# A nanobody against a helix and a strand edge

A site made of both helix and strand poses two chemical problems: nonpolar side chains need covering, while exposed backbone groups need hydrogen-bond partners. The target here, a DUF1659 domain-containing protein from Clostridium, presented such a site to a nanobody.

Target sequence: MEITTLTKKSLVLKYEVYNPEEDKNIPTSQKFSNIKTNASDEALKNVGEKLAVLINSTGVFIKKEENYIFD

Starting nanobody: QVQLVESGGGLVQAGGSLTLSCVASGRTSSIYSMGWFRQAPGKEREFVAAINWRGGSTNYADSVKGRFTISRDDAKNTVYLQMNSLKPEETAVYYCAAIARISDDDPDEAALYWGQGTQVTVSS

Numbering runs sequentially along each chain, not by an antibody scheme. All structures, and all verdicts on whether binding rose, fell or held, came from computation rather than measurement.

Initially, the binder's F37, R45, F47, A50, I99, L112 and W114 covered the target's helical K50, L51, V53 and L54. CDR3 paired its backbone with the target's K31, and CDR2 reached the target's I55 and N56. Each trial mutated the working design, meaning the best so far.

## The helix face and the strand edge

Trial 1 combined R54A in CDR2 with L112T in CDR3, and predicted binding was much weaker. The binder's R54 had only grazed the target, whereas its L112 had rested against the target's L51. Smaller, more polar threonine may have covered that leucine poorly, but the variant could not be docked reliably, and neither mutation was tested alone.

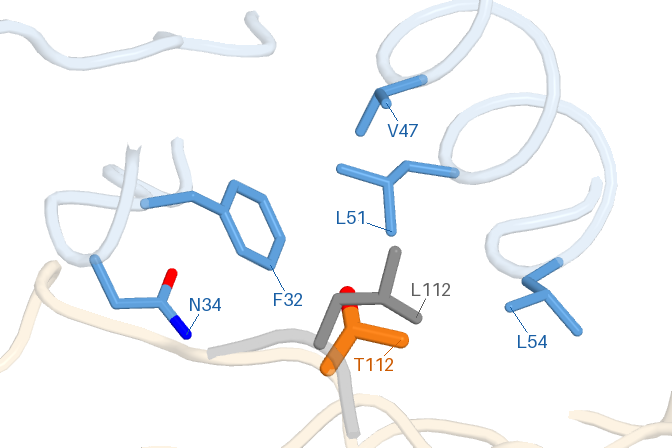
L112T near the target's L51 and L54, with the old side chain gray, the new one orange and target residues blue. These views use one predicted model apiece and draw its polar contacts as dashes; the discussion ignores those that don't recur across predictions.

Trial 2 made I99P and D108L in CDR3, with a strongly negative predicted effect. The binder's I99 had bridged the target's F32, L51 and L54, and its D108 had paired backbones with the target's K31. No dependable complex emerged. Proline may have distorted the loop and shortened its nonpolar reach.

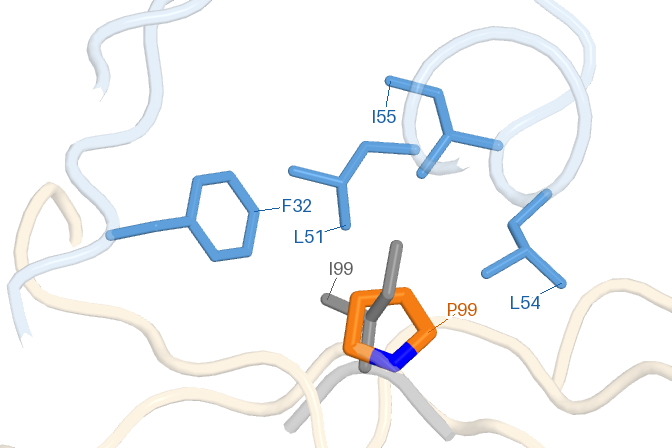
I99P beside the target's F32, L51, L54 and I55.

Trial 3 introduced S33G in CDR1 and D108T, and predicted binding was weaker. The binder's T108 kept the backbone bond to the target's K31 and touched its S29. Glycine, however, gave up the hydrogen bond from the binder's S33 to the target's L54 backbone, a plausible source of the decline.

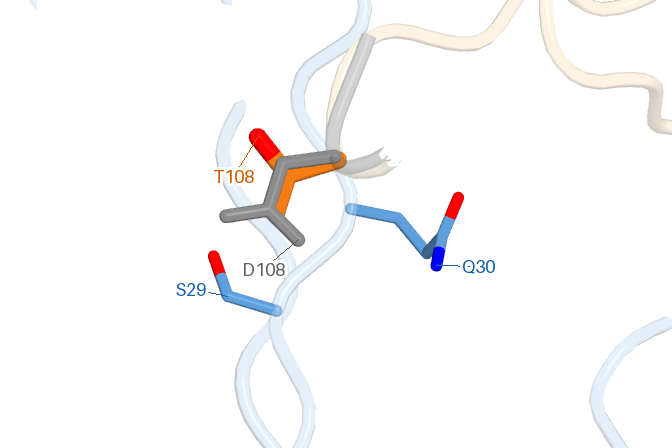
D108T with the target's S29 and Q30.

## CDR3 between the target's N34 and L51

For trial 4, R54G, A111H and L112E, the predicted effect was large and negative. The binder's A111 had only skimmed the target's F32 and N34. Glutamate put a charge where L112 had met the target's L51, which could be costly, though without a trustworthy pose this remained an inference.

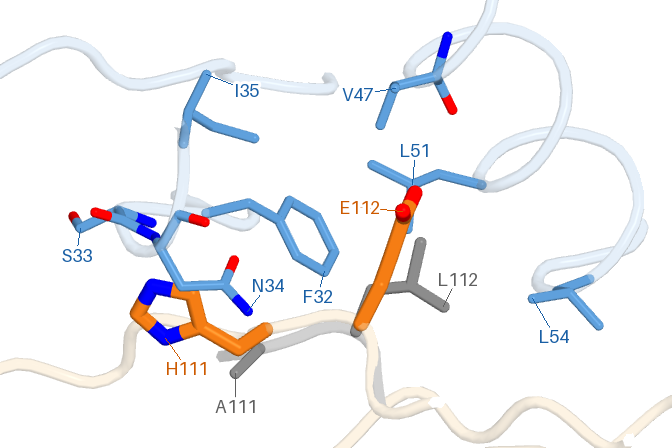
L112E and A111H, overlaid on the earlier design's pose, near the target's F32, N34 and L51.

Trial 5 brought S57T and N59V in CDR2 together with L112I; predicted binding became far weaker. The binder's S57 had hydrogen-bonded to the target's N56, and its N59 to the target's V53 backbone, a bond valine's side chain cannot make. Isoleucine stayed nonpolar but branched differently from leucine. No convincing pose was available to separate these effects.

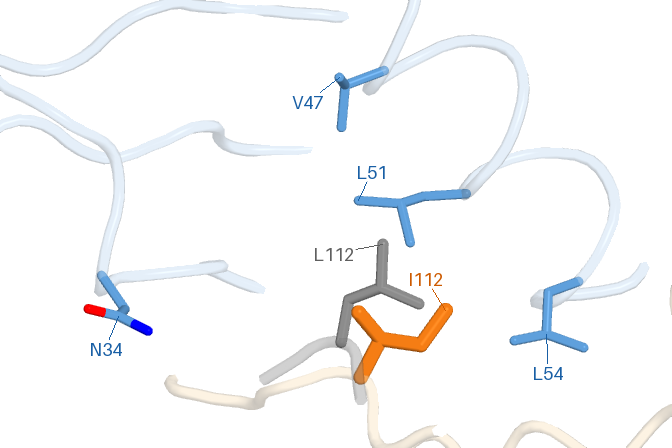
L112I near the target's V47, L51 and L54.

Trial 6 tested Y32H and G35R in CDR1 with A111F, and the predicted effect was sharply negative. The binder's Y32 had hydrogen-bonded to the target's Q30, while its G35 lay just within reach of the target's L54. Arginine and phenylalanine added considerable bulk, perhaps crowding the interface, but the placement was too uncertain to tell.

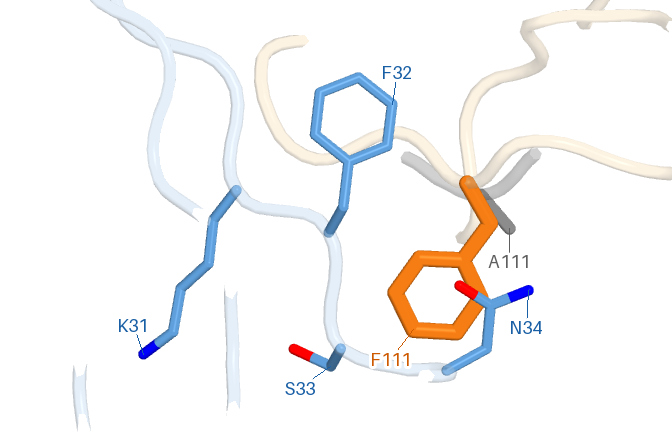
A111F, overlaid on the earlier design's pose, beside the target's F32, S33 and N34.

With E109L, A111H and L112Y in trial 7, predicted binding was much weaker. Leucine could not reproduce the hydrogen bond from the binder's E109 side chain to the target's S33, and the rings may have fitted poorly near the target's N34 and L51. Again no reliable pose appeared, and the starting nanobody remained the working design.

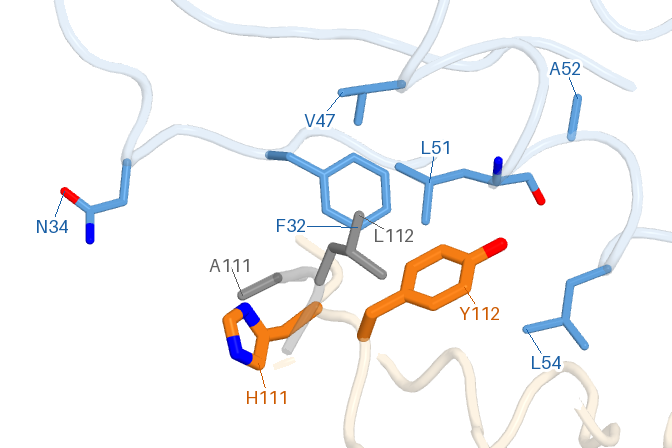
L112Y and A111H near the target's F32, N34 and L51.

Trial 8 paired E109D with A111D, and the predicted effect was positive. The binder's D109 kept a hydrogen bond to the target's S33, added one to its backbone and packed against it. Where alanine had hardly reached, the binder's D111 touched and hydrogen-bonded to the target's N34. The binder's D108 and A110 also gained contact with the target's Q30. Short carboxylates apparently suited this polar loop, and both entered the working design.

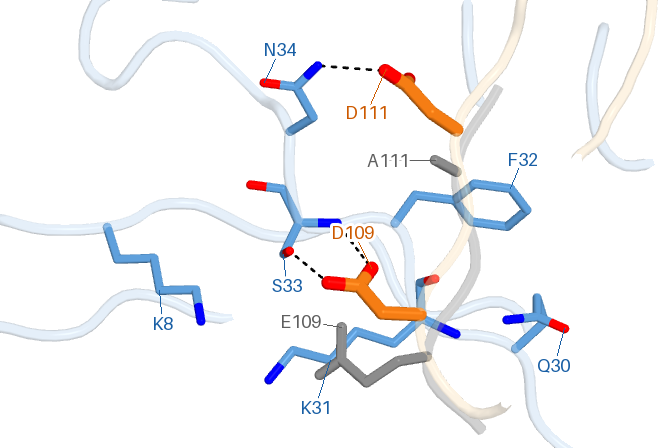
E109D and A111D with the target's K31, F32, S33 and N34.

## The loops around the target's Q30 and I55

In trial 9, Y32H and D108E left predicted binding essentially unchanged. The binder's H32 preserved the hydrogen bond to the target's Q30, though not tyrosine's packing. Its E108 kept the backbone bonds to the target's Q30 and K31, which need no particular side chain. Neither was adopted, but the result suggested that Y32H had not been the main trouble in trial 6.

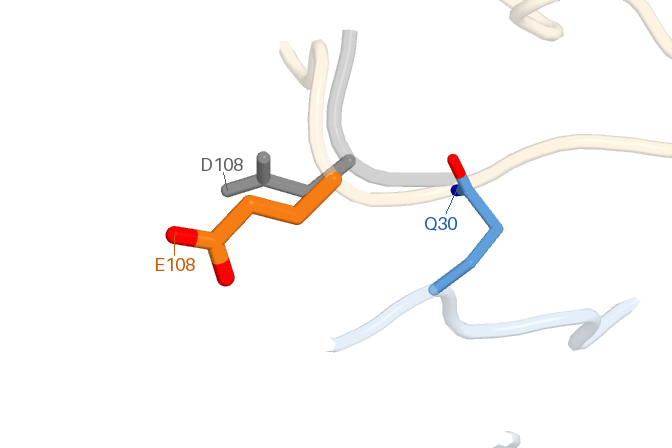
D108E beside the target's Q30.

Trial 10 made Y32T, N59Q and I99V, giving weaker predicted binding. The binder's T32 let go of the target's Q30, its Q59 lost the bond to the target's V53 backbone, and its shorter V99 no longer reached the target's L51. Other CDR2 contacts disappeared too. A new contact between the binder's D109 and the target's K31 apparently did not compensate.

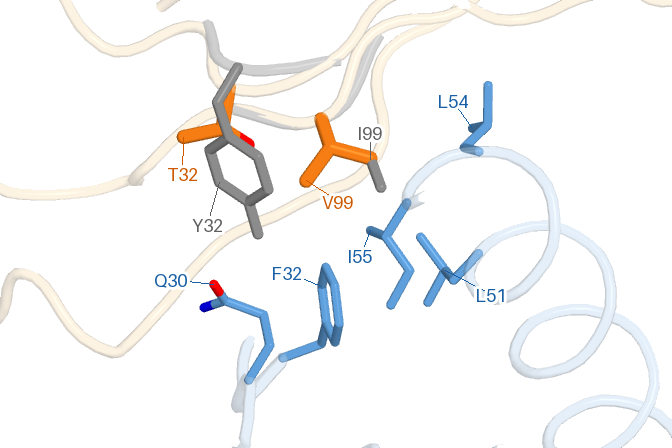
I99V and Y32T with the target's Q30, F32, L51 and L54.

Trial 11 combined N52F in CDR2 with A110H in CDR3, and predicted binding was stronger. The binder's F52 traded a hydrogen bond to the target's I55 backbone for packing across L54, I55 and N56, suggesting that a broad ring suited this partly nonpolar patch. The binder's H110 kept alanine's contacts with the target's Q30, K31 and F32. Meanwhile the binder's A50 lost the target's L54, and its Y32 left the target's Q30 to pack on I55 and bond to the N56 backbone. Both mutations were carried forward, their separate contributions unknown.

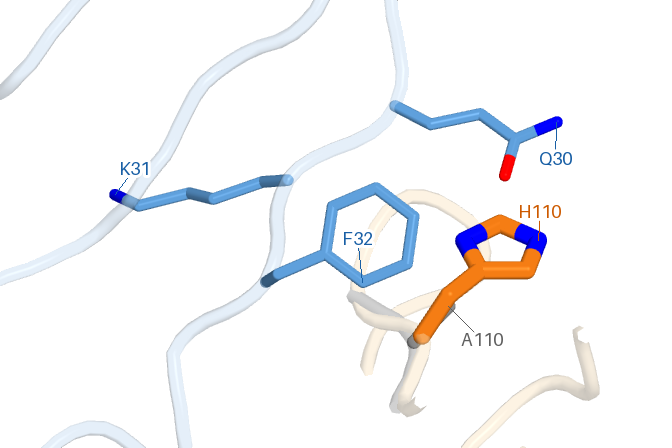
A110H beside the target's Q30, K31 and F32.

Trial 12, Y32V with H110M, had a large negative predicted effect. The binder's M110 retained histidine's contacts, but its V32 held neither the target's I55 nor N56. The loss of tyrosine's reach and hydroxyl was the more visible explanation.

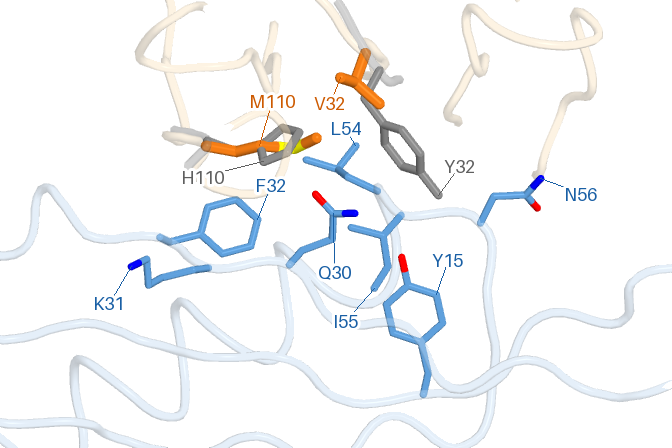
H110M and Y32V with the target's Q30, F32, I55 and N56.

After S33W and I99P in trial 13, predicted binding was far weaker. Tryptophan replaced the small serine that had bonded to the target's L54 backbone, and proline displaced the isoleucine spanning the target's F32, L51 and L54. Either could explain the absence of a credible pose.

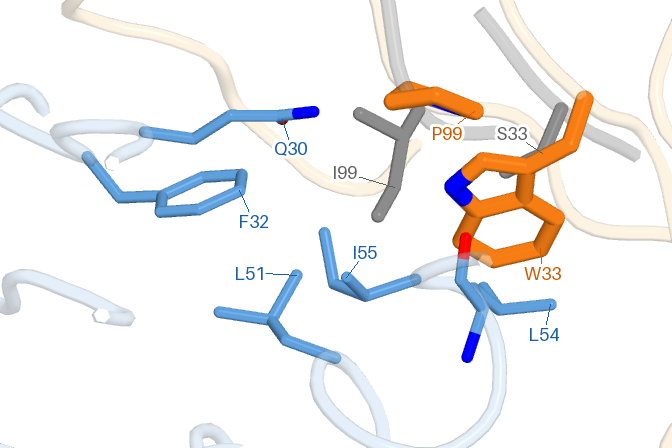
I99P and S33W, overlaid on the earlier design's pose, near the target's F32, L51 and L54.

## The rim and the flanking loops

Trial 14 introduced M34A in CDR1, R54N in CDR2 and D105Y in CDR3, with a positive predicted effect. Before and after, binder positions 34 and 54 only brushed the target's L54 and N56, respectively, and position 105 made no lasting contact. The contacts did not explain the gain. All three mutations joined the working design.

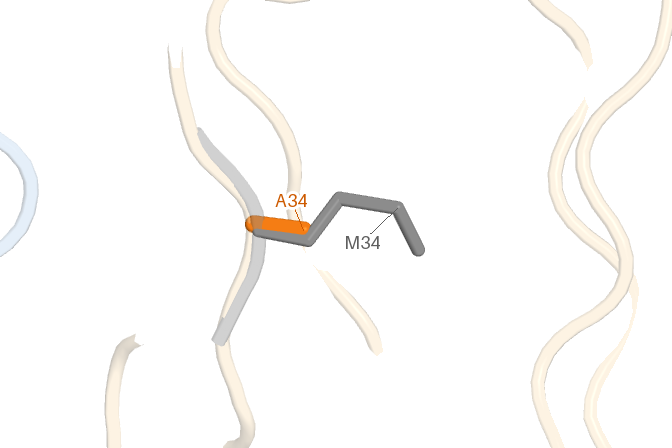
M34A, with no target residue close enough to be drawn.

Trial 15 tested F52A and D108N, and predicted binding was much weaker. The binder's A52 abandoned the ring's packing on the target's L54, I55 and N56, and its Y32 lost the bond to the target's N56 backbone. The binder's N108 still paired with the target's K31 but lost aspartate's hydrogen bond to S29. New contacts from the binder's A50, T58 and N59 apparently could not offset these losses.

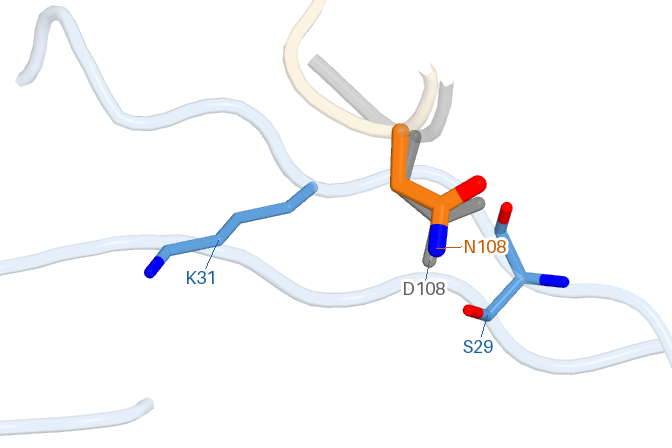
D108N with the target's S29 and K31.

For trial 16, Y32S and H110W, the predicted effect was strongly negative. The binder's S32 merely grazed the target's Q30, leaving I55 and N56 behind. Its W110 kept histidine's contacts, but its D108 lost the backbone bond to the target's K31. A shortened CDR1 side chain and a disturbed strand pairing may both have contributed.

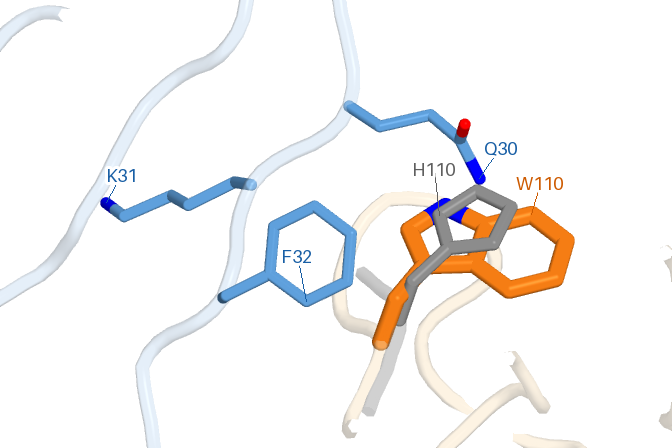
H110W beside the target's Q30, K31 and F32.

## The whole interface

The best design was that of trial 14, carrying M34A, N52F, R54N, D105Y, E109D, A110H and A111D. Its predicted binding was far stronger than the starting nanobody's, and its interface was modelled with confidence.

Final nanobody: QVQLVESGGGLVQAGGSLTLSCVASGRTSSIYSAGWFRQAPGKEREFVAAIFWNGGSTNYADSVKGRFTISRDDAKNTVYLQMNSLKPEETAVYYCAAIARISDYDPDDHDLYWGQGTQVTVSS

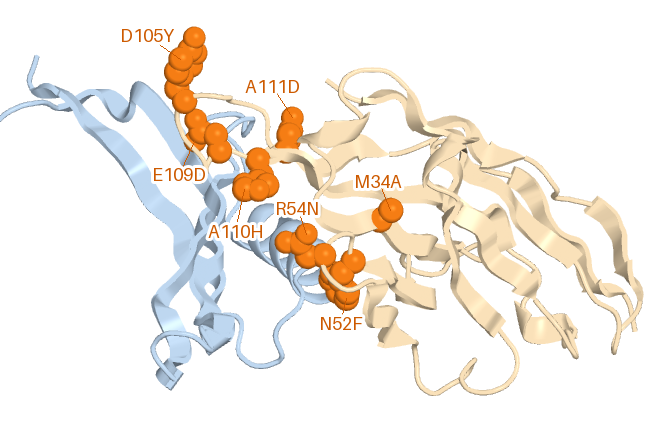
The final complex, with the target pale blue, the binder pale orange and side chains that differ from the start as orange spheres.

The predictions favored nonpolar cover for the target's helix and F32, supplied by the binder's I99 and L112 alongside framework F37, F47 and W114, with R45 also lying against the target's K50. At the helix end, they favored aromatic rings at binder positions 32 and 52, and serines at 33 and 57 hydrogen-bonding to the target's L54 backbone and N56.

Along the strand, they favored backbone pairing of binder positions 108 and 110 with the target's K31, plus short acidic side chains, with the binder's D108 reaching the target's S29 and its D111 reaching N34. The binder's D109 arrived with D111 but was not among the final contacts.

Because mutations always came in groups, the warnings are tentative. The predictions argued against proline or a shorter side chain at binder position 99, replacing the leucine at 112 or the serine at 33, small residues at 32, alanine at 52, and bulky rings at 111.